A methionine on an exposed helix of the target, a ferritin/DPS domain-containing protein, sits at the centre of this site, in a nonpolar patch bordered by charged residues. The binder is a helical minibinder of 65 residues. All structures and binding outcomes here are computed, and none is measured.

Target sequence: MHNNVFDLPELTRVGSSNPFSTTDSSISRLEGMNKLISGNSLEHILCGVQANLELLHIKAKNYHWNVSGAGFQGVHGMFDELEDYARETGDRVAERMRYHCIKVDATASSYLSCAWFREGSADLDMDGMLSDMCMTLMCIIEKMDEFDSDLCTYPVDQSMLQEINEGLGKFCYFVKSNMSHSSGDVSY

Starting binder sequence: SAFALAQKLYDFAVEQGDKEAYYAVPAVYWNLREALGGDKKVSDEELIAAFEKKEVLRKLQKKMQ

Structure prediction before any mutation:
């Protein structure tokens, strides 16, 4: 389970400024103040989760394309399945945000500004990619678990994120099970 | 949190190119989490002790200096 010391990318206290800006700018300022005074808002949580599922999608695709070595076929396929899962769940969170009238800032720069984990590296060997993905999945799982109590008044959103978190846990188990040196796997 | 500590150590090991440390961090954290039943939070003390047992902290401390 997560605790509060893991850093989140934060929305600024004052969003991109237009003196005649819409309700969206006002909401961003209120959320910045709430972060400083109280717990995480629904918008902050959904934005963070959505962005990091998109970043997970990108990392899984990176490793799907670039992995090589013994066990290639299984690991290559697993990264492809994880990529699909991240894409599908990222879309699910985005559509839930739109249900709440929260605009999705779907740009690469916005996603990176919200990142909880480092981007992947194509230069890693298979064990490195598996190790990094395990850290990444645990990071997302721990952050989502930390947010869970902040969502007690939003039971539908809470249920959605719990279901997504369970699926990420299955992939974390798959990734860990492909990491070397237990029970007679090829060397690392 | 213990995971936040694990992530900082992981990121530093990646920066240093310390492959042994970089591979060890997620394995140590995951094994601790499973030993505690998966539902219990890993404490900072438990994580530090596990990393000391695997010599992860000692190797990284040398590189930090």
């Amino acid at each position: 389970m997560h605790n509060n010391v893991f850093d989140l990318p934060e929305l600024t206290r004052v969003g991109s400024s237009n003196p005649f800006s819409t309700t969206d700018s006002s909401i961003s300022r209120l959320e910045g103040m709430n972060k400083l005074i109280s717990g995480n808002s629904l918008e902050h949580i959904l934005c963070g989760v959505q962005a990091n599922l998109e970043l997970l999608h990108i990392k899984a695709k990176n490793y799907h394309w670039n992995v090589s070595g013994a066990g290639f076929q299984g690991v290559h396929g697993m990264f492809d399945e994880l990529e699909d899962y991240a894409r599908e769940t990222g879309d699910r969170v985005a559509e839930r945000m739109r249900y709440h009238c929260i605009k999705v800032d779907a740009t690469a720069s916005s996603y990176l500004s919200c990142a909880w984990f480092r981007e992947g590296s194509a230069d890693l060997d298979m064990d490195g990619m598996l190790s990094d993905m395990c850290m990444t999945l645990m990071c997302i799982i721990e952050k989502m678990d930390e947010f869970d109590s902040d969502l007690c008044t939003y039971p539908v959103d809470q249920s959605m994120l719990q279901e997504i978190n369970e699926g990420l846990g299955k992939f974390c188990y798959f990734v860990k099970s492909n990491m070397s040196h237990s029970s007679g796997d090829v060397s690392y | 949190s213990a995971f936040a500590l694990a992530q900082k150590l992981y990121d530093f090991a990646v920066e240093q190119g310390d492959k042994e440390a970089y591979y060890a961090v997620p394995a140590v954290y995951w094994n601790l989490r499973e030993a505690l039943g998966g539902d219990k939070k890993v404490s900072d003390e438990e994580l530090i002790a596990a990393f000391e047992k695997k010599e992860v902290l000692r190797k990284l401390q040398k590189k930090m200096q």

The first design carries F3Y, and its predicted affinity is lower than that of the start. In binder helix 1, F3 rests against that central methionine, M135, and against target M138, C139 and E142. The variant has no reliable pose, but a hydroxyl may be costly to bury among these mostly sulfur-bearing side chains.

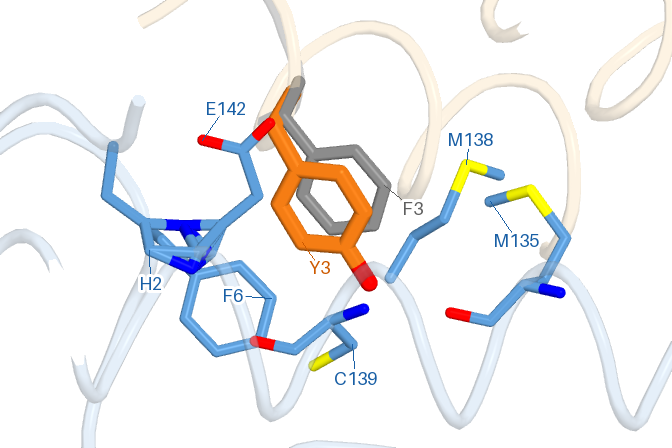
F3Y laid onto the earlier pose near target M135, M138, C139 and E142, with the old side chain gray, the new one orange and target residues blue. These views use one predicted model apiece and draw its polar contacts as dashes; a bond that most other predictions lack is treated as absent in the text.

A6G with K41R is predicted to make the binder less potent than the running best, still the start. Binder A6 in helix 1 only grazes target M135, and K41, in a loop, has no settled contact. Glycine could loosen the helix, but the variant cannot be placed with confidence and neither substitution is tested alone.

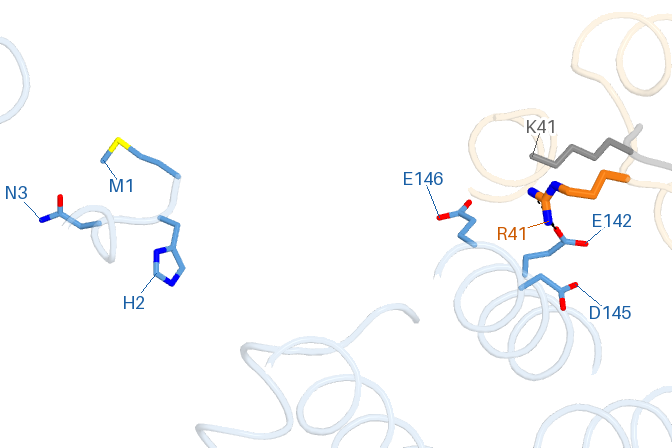
K41R beside target E142, D145 and E146.

With A4I and A6M, the binder is expected to bind far less strongly. Both lie in helix 1, where A4 makes no lasting contact and A6 sits at the edge of target M135. No dependable pose emerges. Methionine may crowd a space sized for alanine, although the isoleucine could share the blame.

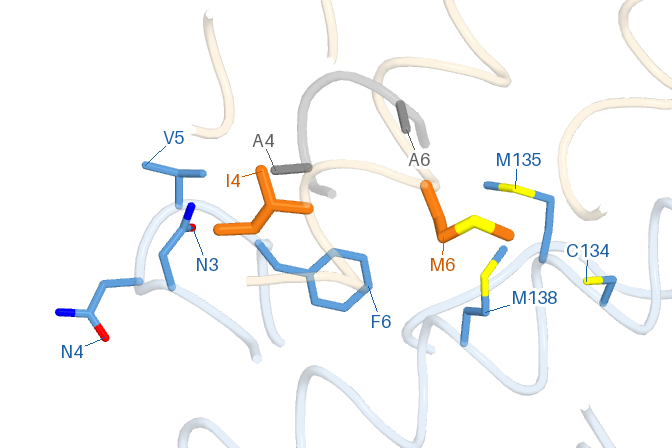
A4I and A6M laid onto the earlier pose near target F6, C134, M135 and M138.

W30Y likely favors complex formation, as modelled, and becomes the running best. In binder helix 2, tyrosine meets the same target residues as tryptophan, M138, C172 and K176, while the pose shifts. The smaller ring may let the binder settle differently, but the unchanged partners do not explain the gain.

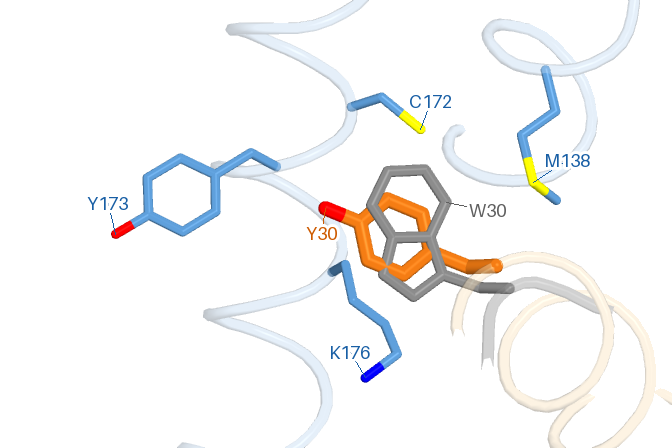
W30Y among target M138, C172, Y173 and K176.

In the design with Y10R and K40Y, the predicted interaction is greatly weakened. Binder Y10 in helix 1 hydrogen-bonds to target D132 and lies against both D132 and M135, whereas loop residue K40 has no regular partner. The variant's placement is uncertain. Arginine might pair with the aspartate, but it probably replaces the ring poorly over the methionine; an effect of K40Y cannot be excluded.

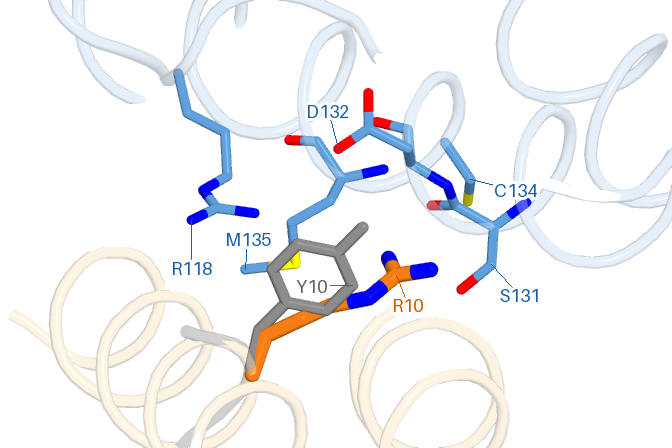
Y10R laid onto the earlier pose near target R118, S131, D132 and M135.

Predicted affinity for Y23L with Y30W is much improved, and this design becomes the running best. In binder helix 2, Y23 touches target D127 and V186, while leucine keeps only D127. The restored W30 still meets target M138, C172 and K176. Since the design differs from the start by Y23L alone, leucine accounts for the advantage over the start. A compact side chain may fit this edge of the site more easily.

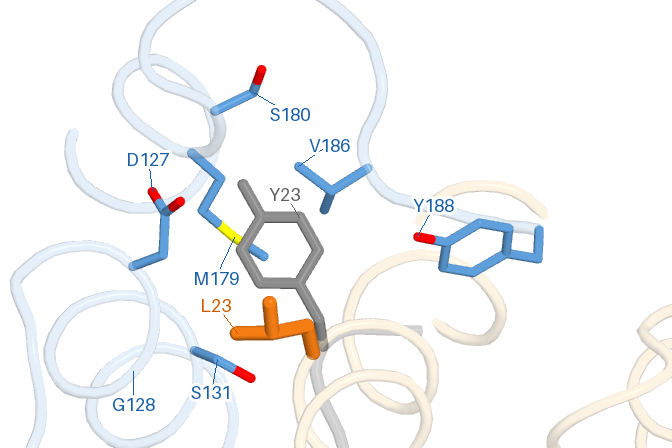
Y23L near target D127, G128, M179 and V186.

P26N with A27L may render the binder far less potent, according to the prediction. Binder P26 in helix 2 nestles against target S131, C134 and M135, and neighbouring A27 touches target V186. With no trustworthy pose for the variant, the cause is conjecture: a polar amide and a larger leucine may both be awkward where the helices come close.

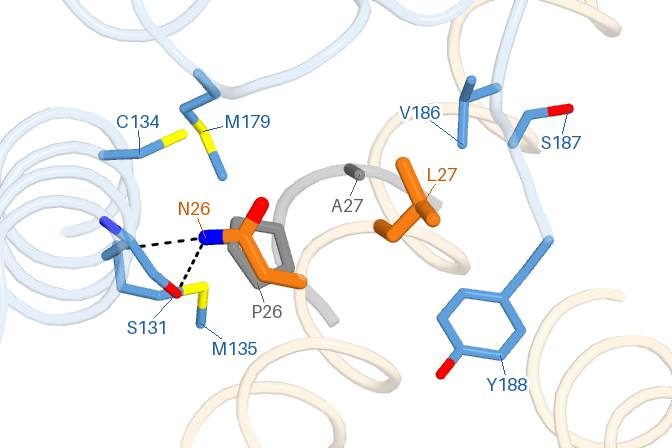
P26N and A27L beside target S131, C134, M135 and V186.

If the running best takes Y29N, it is expected to bind much less strongly. Binder Y29 in helix 2 lays its ring on target M138 and hydrogen-bonds to E142. The variant has no well-defined pose, and asparagine is probably too short and polar to cover the methionine.

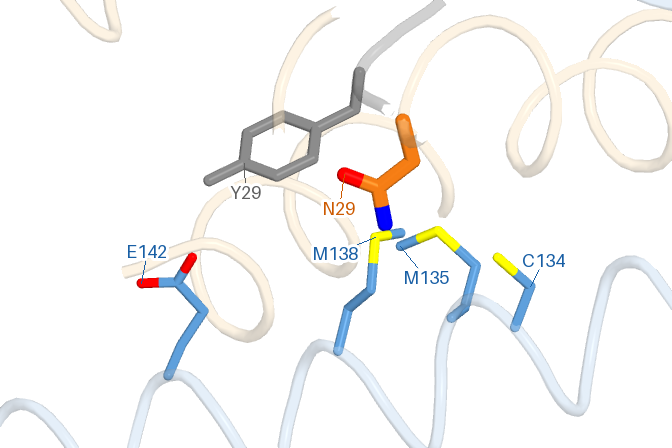
Y29N laid onto the earlier pose near target M135, M138 and E142.

V14Y with Y22W is predicted to disfavor complex formation strongly. In binder helix 1, tyrosine leans on target R118, which valine only brushes. In helix 2, tryptophan keeps the contact of Y22 with target L124 and its backbone hydrogen bond to S131, and adds packing against G128 and S131. Meanwhile binder Y10 stops packing against target D132. The added bulk may disturb the neighbouring fit, though these contacts hardly explain so large a loss.

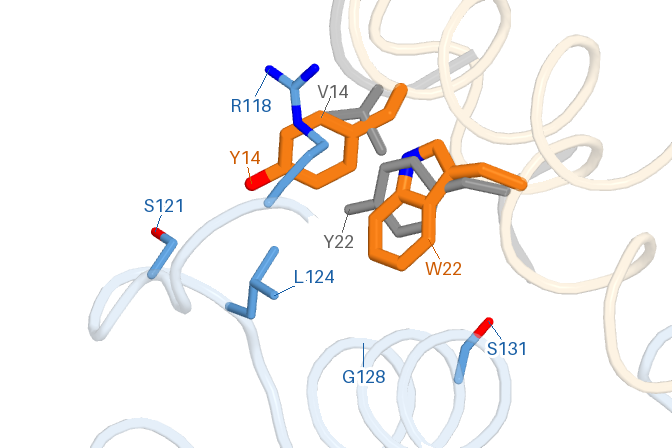
V14Y and Y22W near target R118, L124, G128 and S131.

In the design with Y29R and N31F, the computed interaction is much weaker. Both are in binder helix 2, where Y29 engages target M138 and E142 and N31 has no stable contact at this stage. The variant cannot be positioned reliably. Arginine could complement the glutamate yet be a poor cover for the methionine, and the part played by phenylalanine is unresolved.

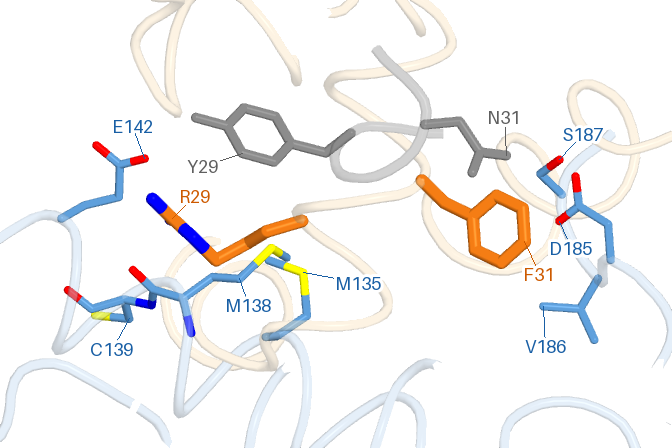
Y29R and N31F laid onto the earlier pose near target M138, E142, D185 and V186.

Predicted affinity for P26A with A27D is severely compromised. Of the proline's target partners, alanine retains M135 and gives up S131 and C134. Binder position 27 trades its contact with target V186 for a salt bridge to K176. Binder Y10 moves its hydrogen bonding to target S131 and the D132 backbone, and binder Y22 loses its backbone bond to S131. The new charge pair apparently cannot offset the lost packing or the cost of desolvating aspartate.

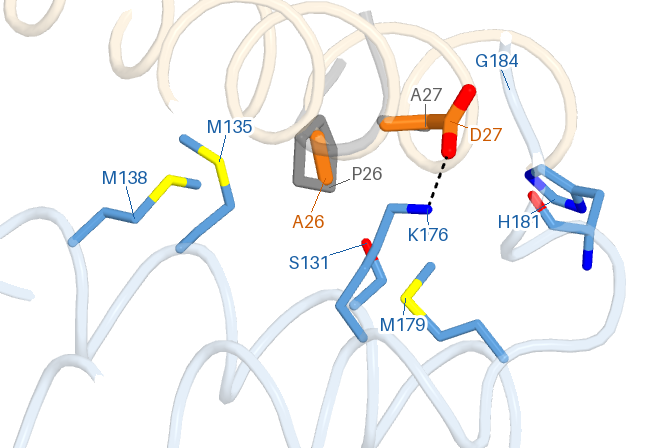
P26A and A27D beside target S131, M135, K176 and M179.

Y29Q is predicted to leave the binder far less potent than the running best. The binder adopts a different pose, in which glutamine merely skims target R118 and the tyrosine's contacts with M138 and E142 are gone. As with asparagine, an amide seems unable to hold this part of helix 2 on the nonpolar patch.

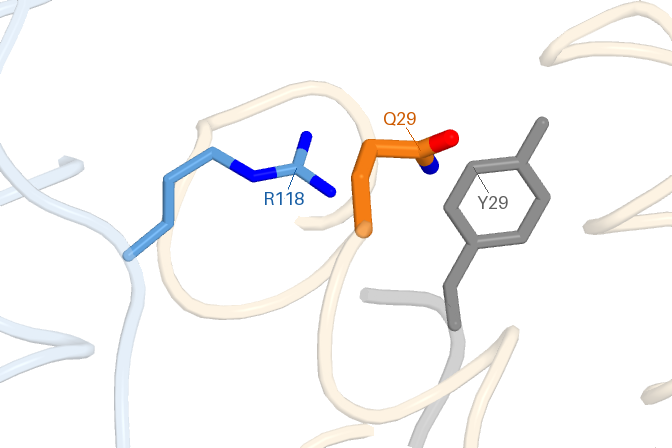
Y29Q near target R118, with the old binder laid onto the new pose.

Given Y29L, the binder is expected to bind about as strongly, and the substitution is not carried forward. Leucine loses the hydrogen bond to target E142 but keeps M138 and reaches M135. In helix 1, binder Q7 gains contact with target C139, and binder Y10 and V14 with target R118. Set beside the polar replacements, this suggests that nonpolar cover of M138 is the main job of position 29.

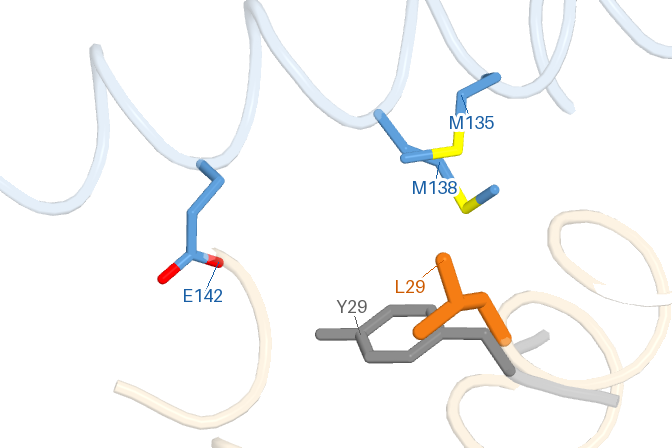
Y29L against target M135, M138 and E142.

A2G with Y22Q likely favors complex formation in the prediction, and both pass into the running best. Binder position 2 in helix 1 has no persistent contact before or after. Q22 only grazes target S131, giving up the tyrosine's L124 contact and backbone hydrogen bond. Binder Y10 shifts from the side chain of target D132 to S131 and the D132 backbone, and binder Q7 loses its bond to the target W116 backbone. Less bulk at position 22 may ease the fit, but the contacts offer no clear explanation and neither substitution is isolated.

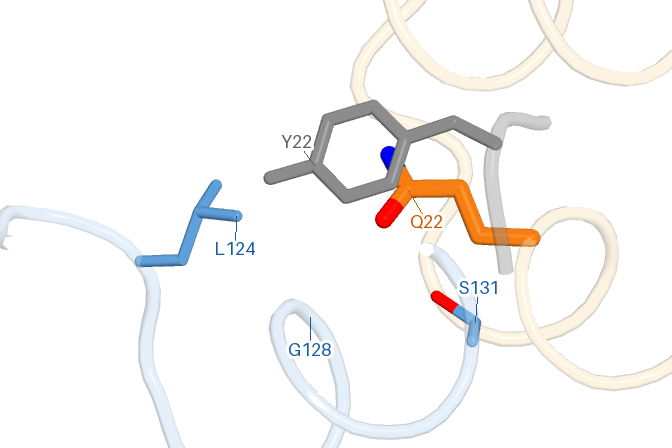
Y22Q beside target L124, G128 and S131.

In the design with W30Y and S43T, the modelled interaction is weakened. Binder W30 now touches target M138, G169, C172 and K176; tyrosine keeps C172 and K176 and gains Y173, but leaves M138 and G169. Binder loop position 43 has no consistent contact either way. W30Y helps in the earlier background, where tyrosine still reaches M138, so its value may depend on keeping that contact, although S43T could also contribute.

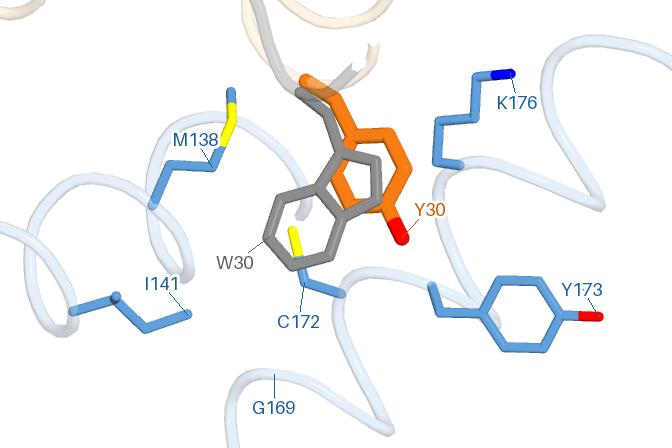
W30Y among target M138, G169, C172, Y173 and K176.

Predicted affinity for F3H is sharply reduced. Like phenylalanine, histidine lies against target M138, C139 and E142, but it loses the packing on M135 and hydrogen-bonds to the backbone of M135 and C139. Binder K41 also gains contact with target E146. As with F3Y, a more polar ring appears to suit this patch poorly, even when it finds hydrogen bonds.

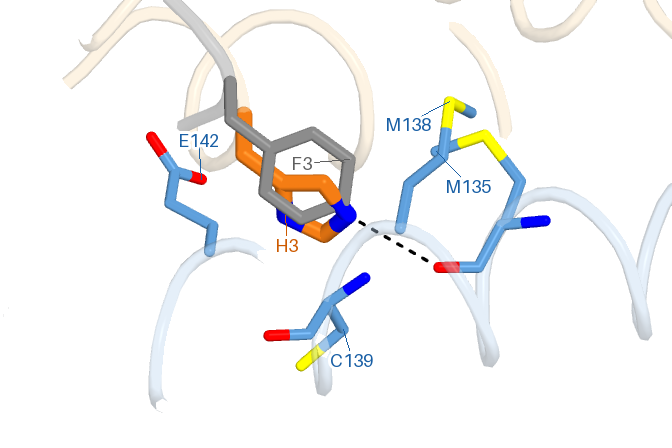
F3H against target M135, M138, C139 and E142.

F3K with K19A is expected to make the binder much less potent. The pair puts a charge where binder F3 covers the target methionines and removes the salt bridge from K19, in binder helix 2, to target D125. No credible pose results. Either change could be harmful, and this design does not separate them.

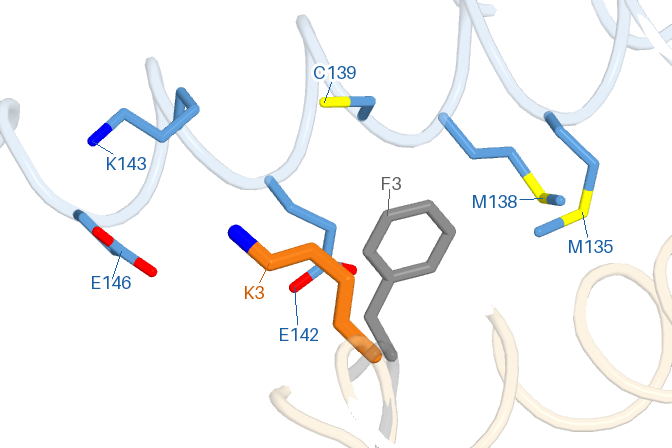
F3K laid onto the earlier pose near target M135, M138, C139 and E142.

The best design overall carries A2G, Y22Q and Y23L. Its predicted binding is far better than that of the start, and its interface is modelled with confidence.

Final binder sequence: SGFALAQKLYDFAVEQGDKEAQLAVPAVYWNLREALGGDKKVSDEELIAAFEKKEVLRKLQKKMQ

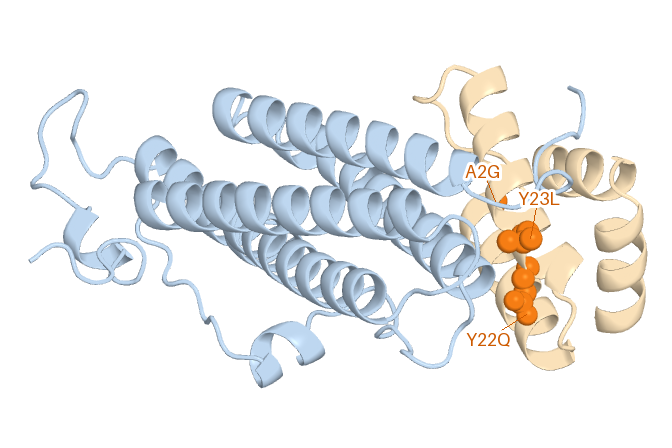
The whole final complex, with the target pale blue, the binder pale orange and the side chains that differ from the start as orange spheres.

The predictions favor a binder that covers target M135 and M138 with nonpolar surface. That means phenylalanine at binder position 3 and tyrosine or leucine at 29. Y10 and P26 also lie on M135 and appear worth keeping, though each is changed only alongside another substitution. Position 30 suits an aromatic ring that reaches target M138, C172 and K176, with tryptophan preferred in the final background. Toward target D127 and S131, smaller side chains fare better: leucine at binder position 23 and, less certainly, glutamine at 22.

Around this core, the final model has salt bridges from binder D11, K19, K41 and K54 to target R118, D125, E146 and D185 respectively, and from binder R33 to target E142 and D145, although none is tested on its own. The predictions disfavor added polarity at binder position 3 and amides at 29. Paired substitutions also caution against arginine at 10 or 29, extra bulk at 14 and 22, and replacing the compact A6, P26 and A27. Above all, they favor preserving the nonpolar fit over the methionines, even where a polar replacement offers a new hydrogen bond or salt bridge.